# Designing a minibinder for spore protease YyaC

The target is spore protease YyaC from Siminovitchia acidinfaciens.

Target sequence: MAMFDFWREVTDCRKKREADSDELTKVFQKSAGRDIVILCIGSDRVIADSLGPLVGTLLRESHIPYEVFGTLEYPVHALNIEKTIQKINSRFLDPFILAVDASIGDKQDVGKIFLEKGPLIPGRAMNKVLPEVGDYQMKGVVAYREEFAPPKYINSTRLFSVKSLAKNISQIILAAVTEMKTQQQILNKMQ

Starting binder sequence: MFRVRFLADMMEETAGNPKVYRYYRKLMKDYLRGLADDDDDGDDDDDLDRLVDEMLRRYGRRR

The two are predicted to dock like this:
């Protein structure tokens, strides 16, 4: 019984990660000629908020061939995100920005990853002149909230769980980059 | 932006409950103080209140 459950769980996790990576490959292909920039948002001041910085650090350590903003050492957060966006826009004419951030979700969704089209910061939500930020978002659900009590400690988010989720997100991104480059190499050889 | 958006949402949802509102506002102030890695002399409480109000204005559920 335990062996069947183990193999089923491993197979299901692999299928989900492959499906997310396939979706992200298509997203990157739609960026056609734009410079891809990965913007990882958060801070290790709060365990649950370290998701983005962990992803960014893992991506840089893996030598991803795109610019990565937001790491444990150099985080991007609420107080410096505007300056970071200005820096990105000054270096790239029309960047394709994939934003990576933690999220609150339903209890059953904790540990899940969602890929969503749209800006990280909607233009109507900002009273500043800065444009909409981000073309796509990857969100990792790190916590849930209870509806009817003042929150004391709504979950016991552990660094191990955030690190595991960050590893999964980084693997999805890296696999999508590898697949896109492989498809481009195949197309180039057919010329 | 998860932490700031969550705390802003909770402050807006609890505006009619002063005890709970102040709890979330304190959490926001503490979080922003930690992000502001300039100095720690503690004399910037008015500056933190301005930052909290700015975060609420930017990232609250008003869209």

Nothing here comes from an assay: all structures and effects on binding are a model's predictions.

1. Q: The binder's Tyr31 lies against target Val46 and Asp49, hydrogen bonding to the latter. Does Tyr31Arg bind more poorly than the starting design? A: Yes, far more poorly by prediction, so the start remains the working design. The candidate cannot be placed reliably on the target. Arginine could in principle pair with Asp49, but charge seems no substitute for the ring and its hydroxyl.

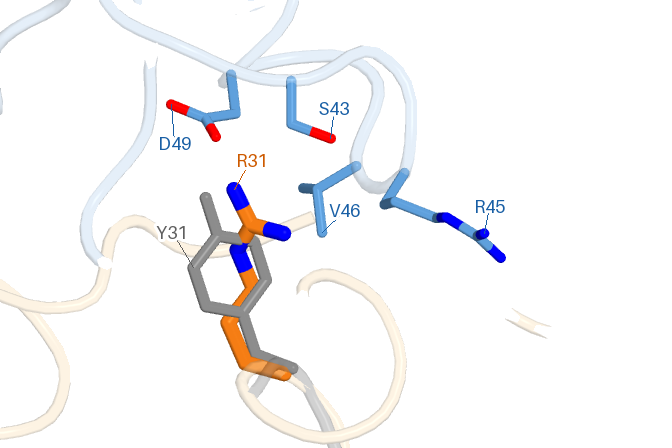
Tyr31Arg laid onto the earlier pose, with the old side chain gray, the new one orange, and target Ser43, Arg45, Val46 and Asp49 blue. In every panel, a dashed line is a polar contact in that particular model; the text counts only contacts that most of the models share.

2. Q: Binder Phe2 nestles among target Ala48, Asp49, Ala102, Ser103, Ile104 and Val142, its backbone hydrogen bonded to Asp101. Binder Arg5 bonds to target Leu120's backbone, and binder Asp37 grazes target Arg45. What is the likely effect of Phe2Arg/Arg5Lys/Asp37Asn? A: A large predicted loss in binding, and no dependable complex emerges. Putting a charge in Phe2's mostly nonpolar pocket is a plausible cause, though no swap is isolated.

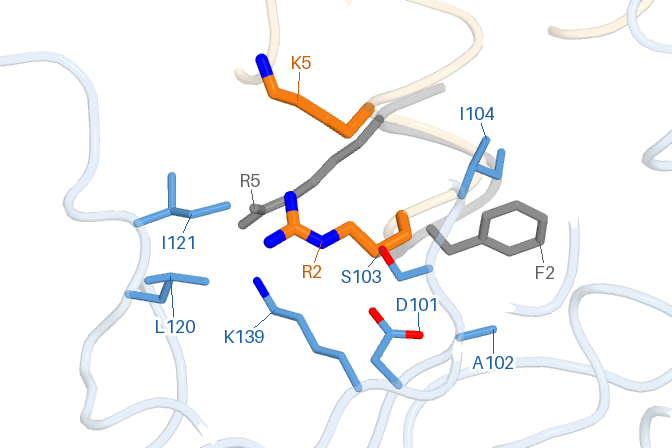
Phe2Arg/Arg5Lys with target Asp101, Ala102, Ile104 and Leu120.

3. Q: Phe6, in the binder's first helix, rests on target Ile104. Does Phe6Ile improve recognition? A: No, predicted recognition is about the same. Isoleucine keeps that contact and reaches target Phe148, whose backbone gains a hydrogen bond from binder Tyr24. An aromatic ring appears unnecessary here.

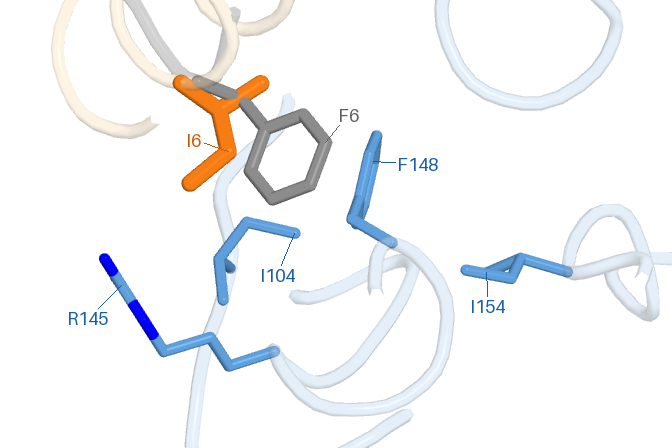
Phe6Ile with target Ile104, Arg145, Phe148 and Ile154.

4. Q: Binder Leu35 covers target His77 and Leu79, binder Leu51 also meets Leu79, and binder Arg62 has no lasting partner. Which way does Leu35Phe/Leu51Tyr/Arg62Gln shift affinity? A: Steeply downward, the model predicts. No trustworthy arrangement is found; the larger rings may crowd the target loop carrying Leu79.

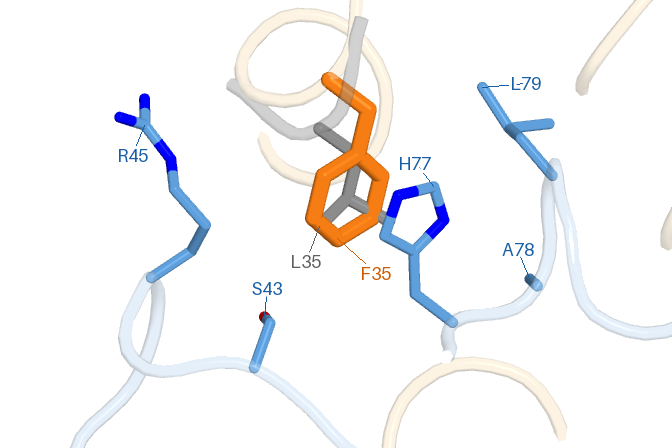
Leu35Phe with target His77, Ala78 and Leu79.

5. Q: Binder Phe6 and Met10 touch target Ile104 and Arg145 respectively, while binder Arg58 forms a salt bridge with target Glu82. Is Phe6Gln/Met10His/Arg58Gln a stronger binder? A: No, it is predicted to be much weaker. Gln6 still reaches Ile104, but His10 and Gln58 only skim the target. The Glu82 bridge goes, as does binder Phe2's backbone bond to target Asp101. These losses probably outweigh a new bridge from binder Asp9 to Arg145.

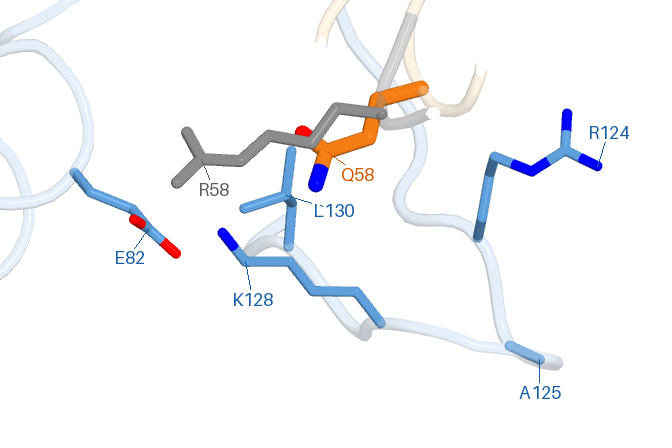
Arg58Gln with target Glu82, Arg124 and Leu130.

6. Q: Arg3, in the binder's first helix, only brushes target Val46 and Asp49. How does Arg3Tyr compare with the working design? A: It comes out ahead in predicted affinity and becomes the working design. Tyrosine settles against Val46, suggesting that this nonpolar loop residue is better served by a ring than by a flexible, charged chain.

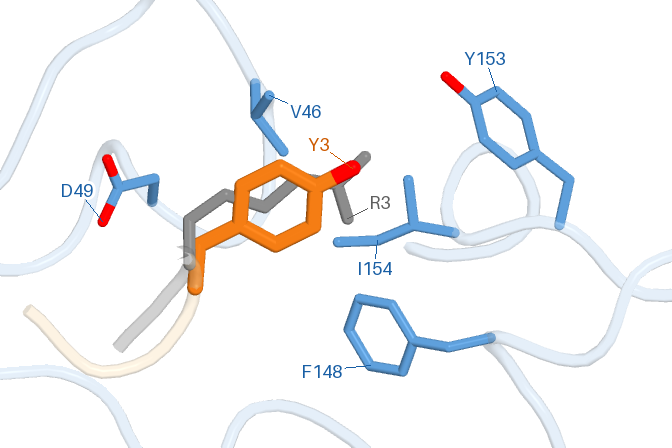
Arg3Tyr with target Val46, Asp49 and Phe148.

7. Q: Binder Tyr3 and Tyr31 both lean on target Val46, and Tyr31 hydrogen bonds to target Asp49. Binder Ala36 just reaches target Leu79. Does Tyr3Met/Tyr31Lys/Ala36Phe improve recognition? A: No, predicted recognition worsens. Met3 meets target Phe148, Lys31 forms a salt bridge with Asp49, and Phe36 engages target Leu79 and Arg45. These apparently fail to repay the loss of the rings on Val46 and of binder Met1's backbone bond to target Asp101.

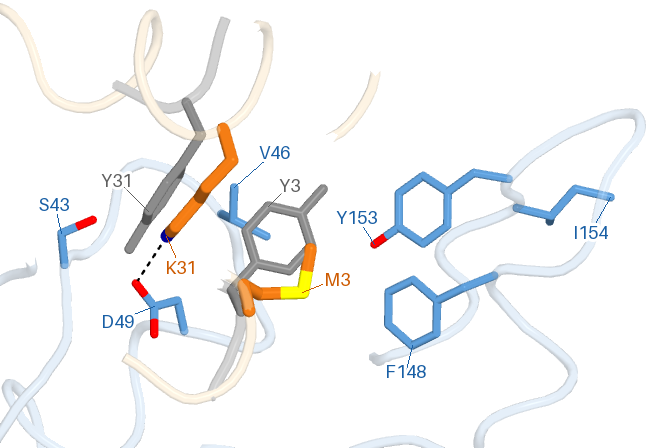
Tyr3Met/Tyr31Lys with target Val46, Asp49 and Phe148.

8. Q: Binder Met1 sits among target Ile41, Ala78, Ile81 and Leu120. In the binder's third helix, Leu51 touches target Leu79, and Arg58 engages target Glu82 and Leu130. In which direction does Met1His/Leu51Phe/Arg58Met move affinity? A: Computed affinity drops sharply. His1 retains only Ile81 of that pocket, Phe51 loses touch with the target, and Met58 keeps Leu130 without the salt bridge. Binder Arg5's bond to Leu120 also goes. Any of these losses could contribute.

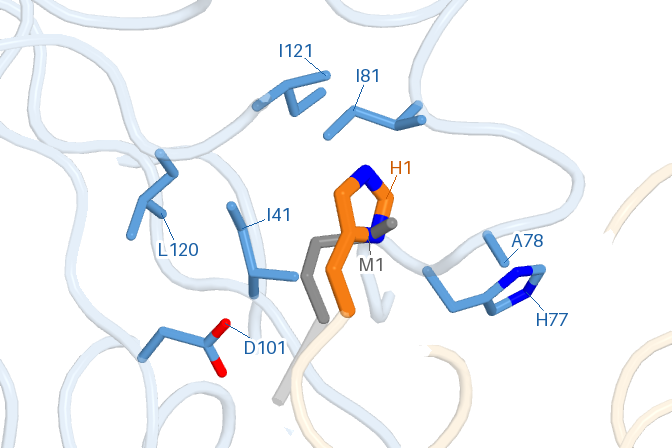
Met1His with target Ile41, Ala78, Ile81 and Leu120.

9. Q: Binder Leu27 has no regular target contact, Leu35 meets target His77 and Leu79, and binder Tyr59 rests on target Ile121. Does Leu27Ile/Leu35Trp/Tyr59Val bind more strongly? A: No, modelled binding is far weaker. Trp35 spreads onto target Ser43, Arg45 and Pro75, hydrogen bonding to Ser43, but Val59 leaves Ile121 and binder Arg5 loses its bond to target Leu120. The bulky ring may displace the binder, or Tyr59 may be missed.

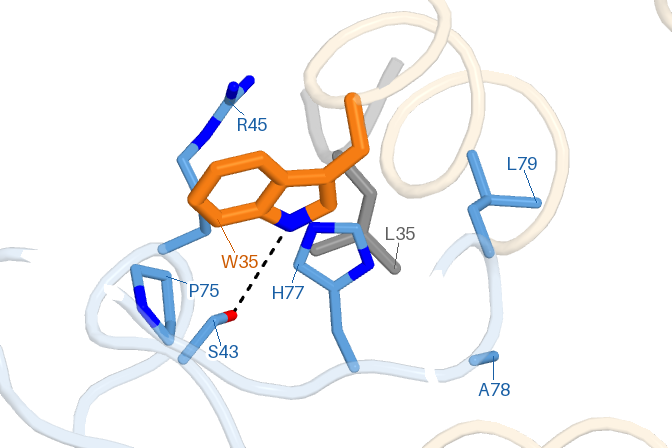
Leu35Trp with target Ser43, Arg45, Pro75, His77 and Leu79.

10. Q: Leu27, in the binder's second helix, makes no sustained contact with the target. How does Leu27Gln compare with the working design? A: It matches it closely in predicted affinity and is not kept. Glutamine also stays clear of the target, which probably explains why its polarity matters little.

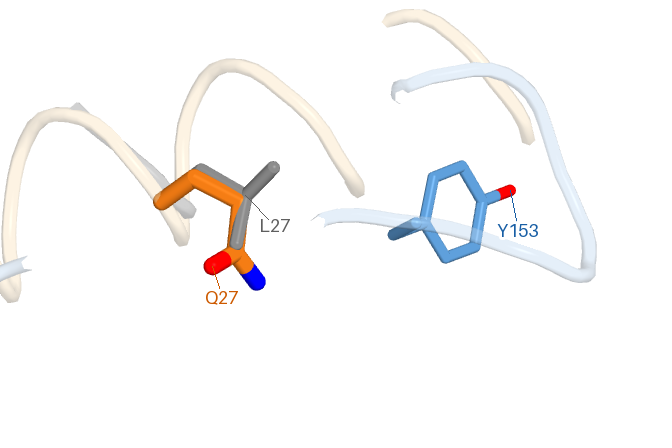
Leu27Gln with target Tyr153.

11. Q: Binder Phe6 touches target Ile104, binder Asp37 grazes target Arg45, and binder Leu51 meets target Leu79. Is it true that Phe6Ile/Asp37Ser/Leu51Met binds more poorly? A: No, predicted binding is comparable. Ser37 still grazes Arg45, Met51 keeps Leu79, and Ile6 adds target Arg145 and Phe148. Similar nonpolar side chains seem to do the same job, and the extra contacts bring no clear benefit.

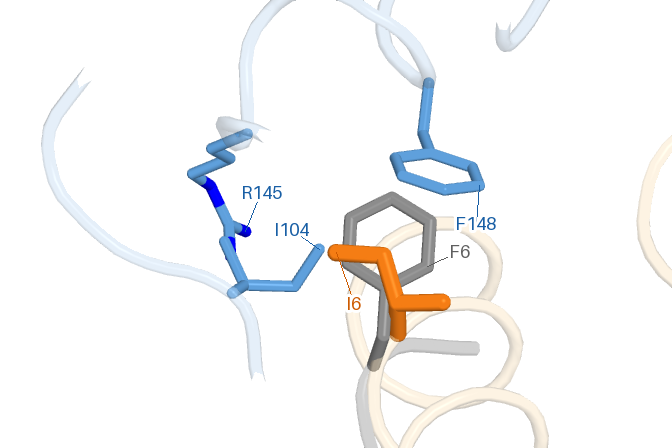
Phe6Ile with target Ile104, Arg145 and Phe148.

12. Q: Binder Met1 fills its nonpolar pocket, Asp39 skims target His77, and binder Arg58 engages target Glu82 and Leu130. What is the likely effect of Met1Asn/Asp39Thr/Arg58Tyr? A: A loss in binding is expected. Asn1 hydrogen bonds to target Asp49 but keeps only Ile41 of the pocket. Thr39 has no steady partner, and Tyr58 gives up the salt bridge. A poorly filled pocket and the missing charge pair are both plausible causes.

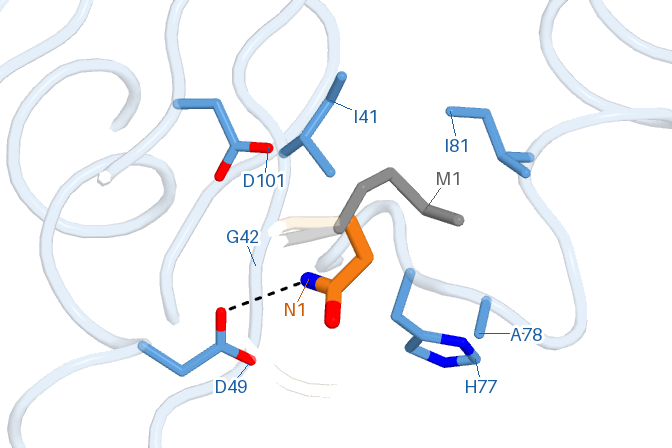
Met1Asn with target Ile41, Asp49, Ala78 and Ile81.

13. Q: Binder Met1 occupies its pocket with its backbone bonded to target Asp101, while binder Phe6 and Arg58 meet target Ile104 and Glu82 respectively. Does Met1Tyr/Phe6Val/Arg58Lys improve recognition? A: No, modelled recognition worsens. Val6 and Lys58 preserve the old contacts, so suspicion falls on Tyr1. It reaches target Val133 but loses Ile41, Ala78 and the Asp101 bond, as though too large to sit where methionine does.

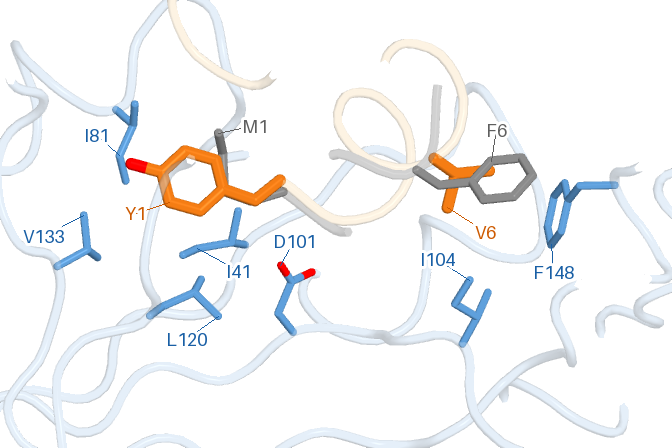
Met1Tyr/Phe6Val with target Ile81, Ile104, Leu120, Val133 and Phe148.

14. Q: Binder Met1 holds its pocket, Gly34's backbone bonds to target Arg45, and binder Leu35 covers target His77 and Leu79. Which way does Met1Gln/Gly34Tyr/Leu35Trp shift affinity? A: Far downward, by prediction. Gln1 makes only glancing contacts, Tyr34 rests on Arg45 without the backbone bond, and Trp35 bonds to target Ser43 but leaves Leu79. A loosened pocket and added bulk in the second helix probably both count.

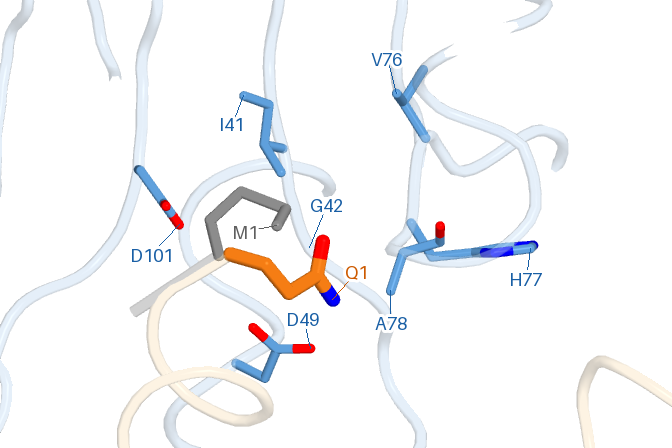
Met1Gln with target Ile41, Gly42, Asp49 and Asp101.

15. Q: In the working design, binder Met10 scarcely reaches target Arg145. Is Met10Lys a stronger binder? A: No, it is predicted to bind about as well. Lysine hydrogen bonds to the backbone of target Glu146, while binder Glu13 loses its salt bridge to Arg145. The changes may cancel, or this region may contribute little.

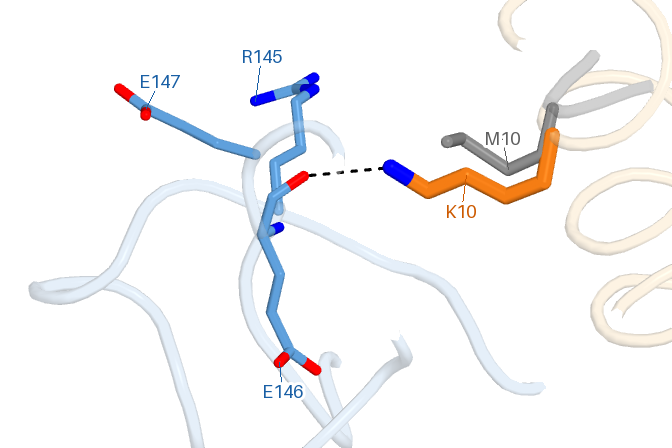
Met10Lys with target Arg145, Glu146 and Glu147.

16. Q: Binder Phe6 rests on target Ile104, and binder Leu35 on target His77 and Leu79. Asp41, in a binder loop, has no consistent partner. How does Phe6His/Leu35Ala/Asp41Asn compare with the working design? A: It falls short in predicted affinity. His6 and Ala35 keep the same partners and Asn41 gains none, so the contacts do not explain the drop. Alanine may simply bury less of the target's surface.

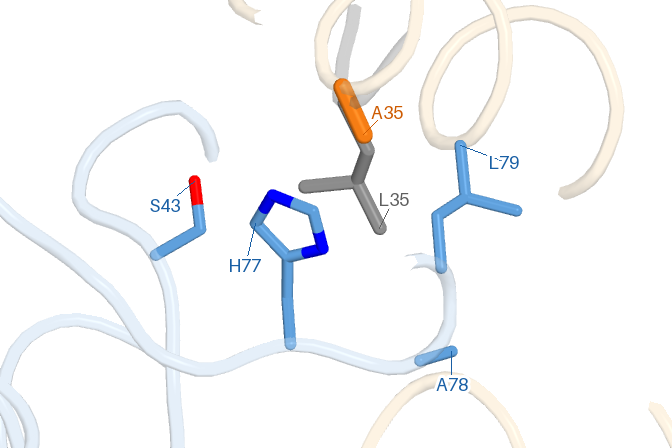
Leu35Ala with target Ser43, His77, Ala78 and Leu79.

17. Q: Binder Phe6 touches target Ile104. Asp39, ending the binder's second helix, brushes target His77, and binder Asp40 makes no lasting contact. Does Phe6His/Asp39Met/Asp40Gly bind more poorly? A: No, it is predicted to bind more strongly and becomes the working design. His6 keeps Ile104, Gly40 stays clear, and Met39 lies against target His77 and Leu79. Extra nonpolar cover for that loop is the likeliest reason, although no candidate tests Asp39Met alone.

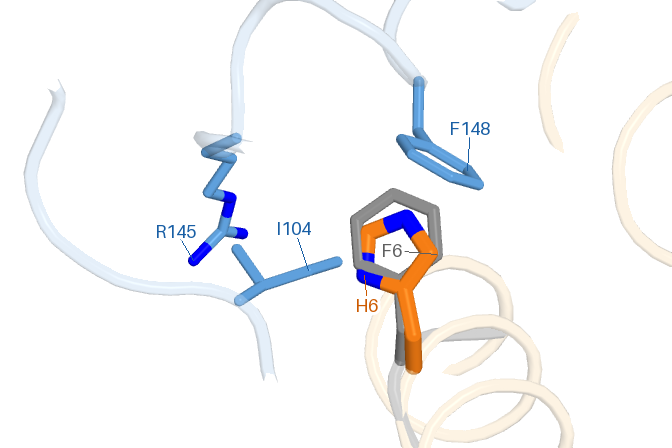
Phe6His with target Ile104, Arg145 and Phe148.

18. Q: Binder Met1 contacts target Ile41, Ala78, Ile81 and Leu120, and its backbone bonds to target Asp101. What is the likely effect of Met1Leu? A: No real change in binding is predicted, and methionine stays. Leucine reproduces all those contacts, suggesting that the pocket needs a nonpolar chain of about this size and does not depend on sulfur.

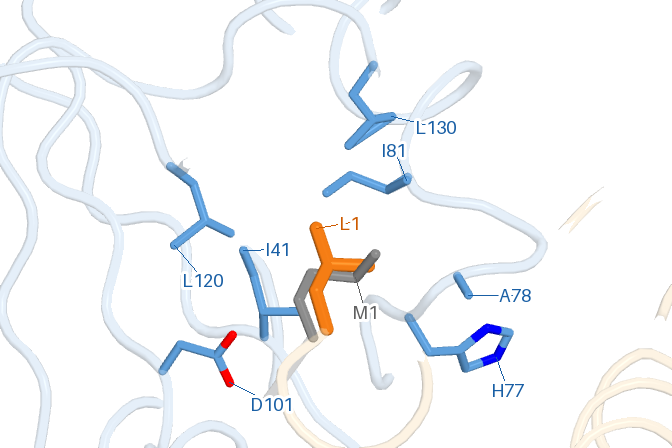
Met1Leu with target Ile41, Ala78, Ile81, Asp101 and Leu120.

The best design overall is candidate 17, which carries Arg3Tyr/Phe6His/Asp39Met/Asp40Gly. It is predicted to bind far better than the start, with a confidently modelled interface.

Final binder sequence: MFYVRHLADMMEETAGNPKVYRYYRKLMKDYLRGLADDMGDGDDDDDLDRLVDEMLRRYGRRR

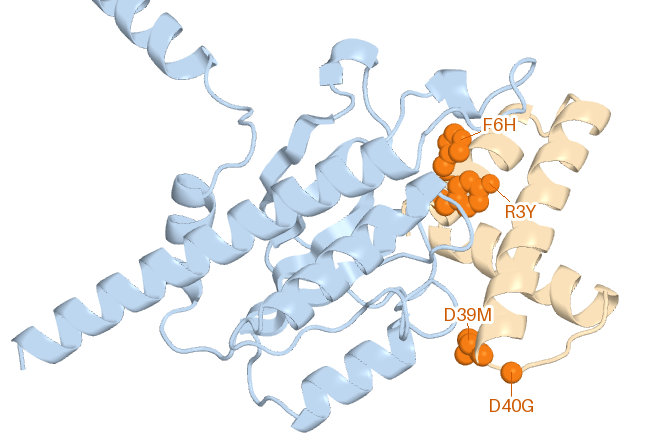
The final complex, with the target pale blue, the binder pale orange and the side chains that differ from the start as orange spheres.

What does YyaC want from a binder? The predictions favor a nonpolar anchor at the binder's amino terminus: methionine or leucine at position 1 for the target's Ile41, Ala78, Ile81 and Leu120, and phenylalanine at position 2, both bonding through their backbones to target Asp101. They also favor tyrosines at binder positions 3 and 31 against target Val46, with Tyr31 hydrogen bonding to target Asp49.

Around target His77 and Leu79, medium-sized nonpolar side chains fare best: leucine at binder position 35, methionine at 39, and either at 51. A positive side chain at binder position 58 preserves the bridge to target Glu82, while binder Gly34 and Tyr59 maintain contacts with target Arg45 and Ile121. Binder positions 6, 10 and 27 appear more forgiving.

The predictions argue against polar or aromatic residues at binder position 1, a positive charge at 2 or 31, rings at 35 or 51, alanine at 35, and removing the charge at 58. Apart from Tyr31Arg, these warnings rest on combined swaps, so the share of each remains an inference.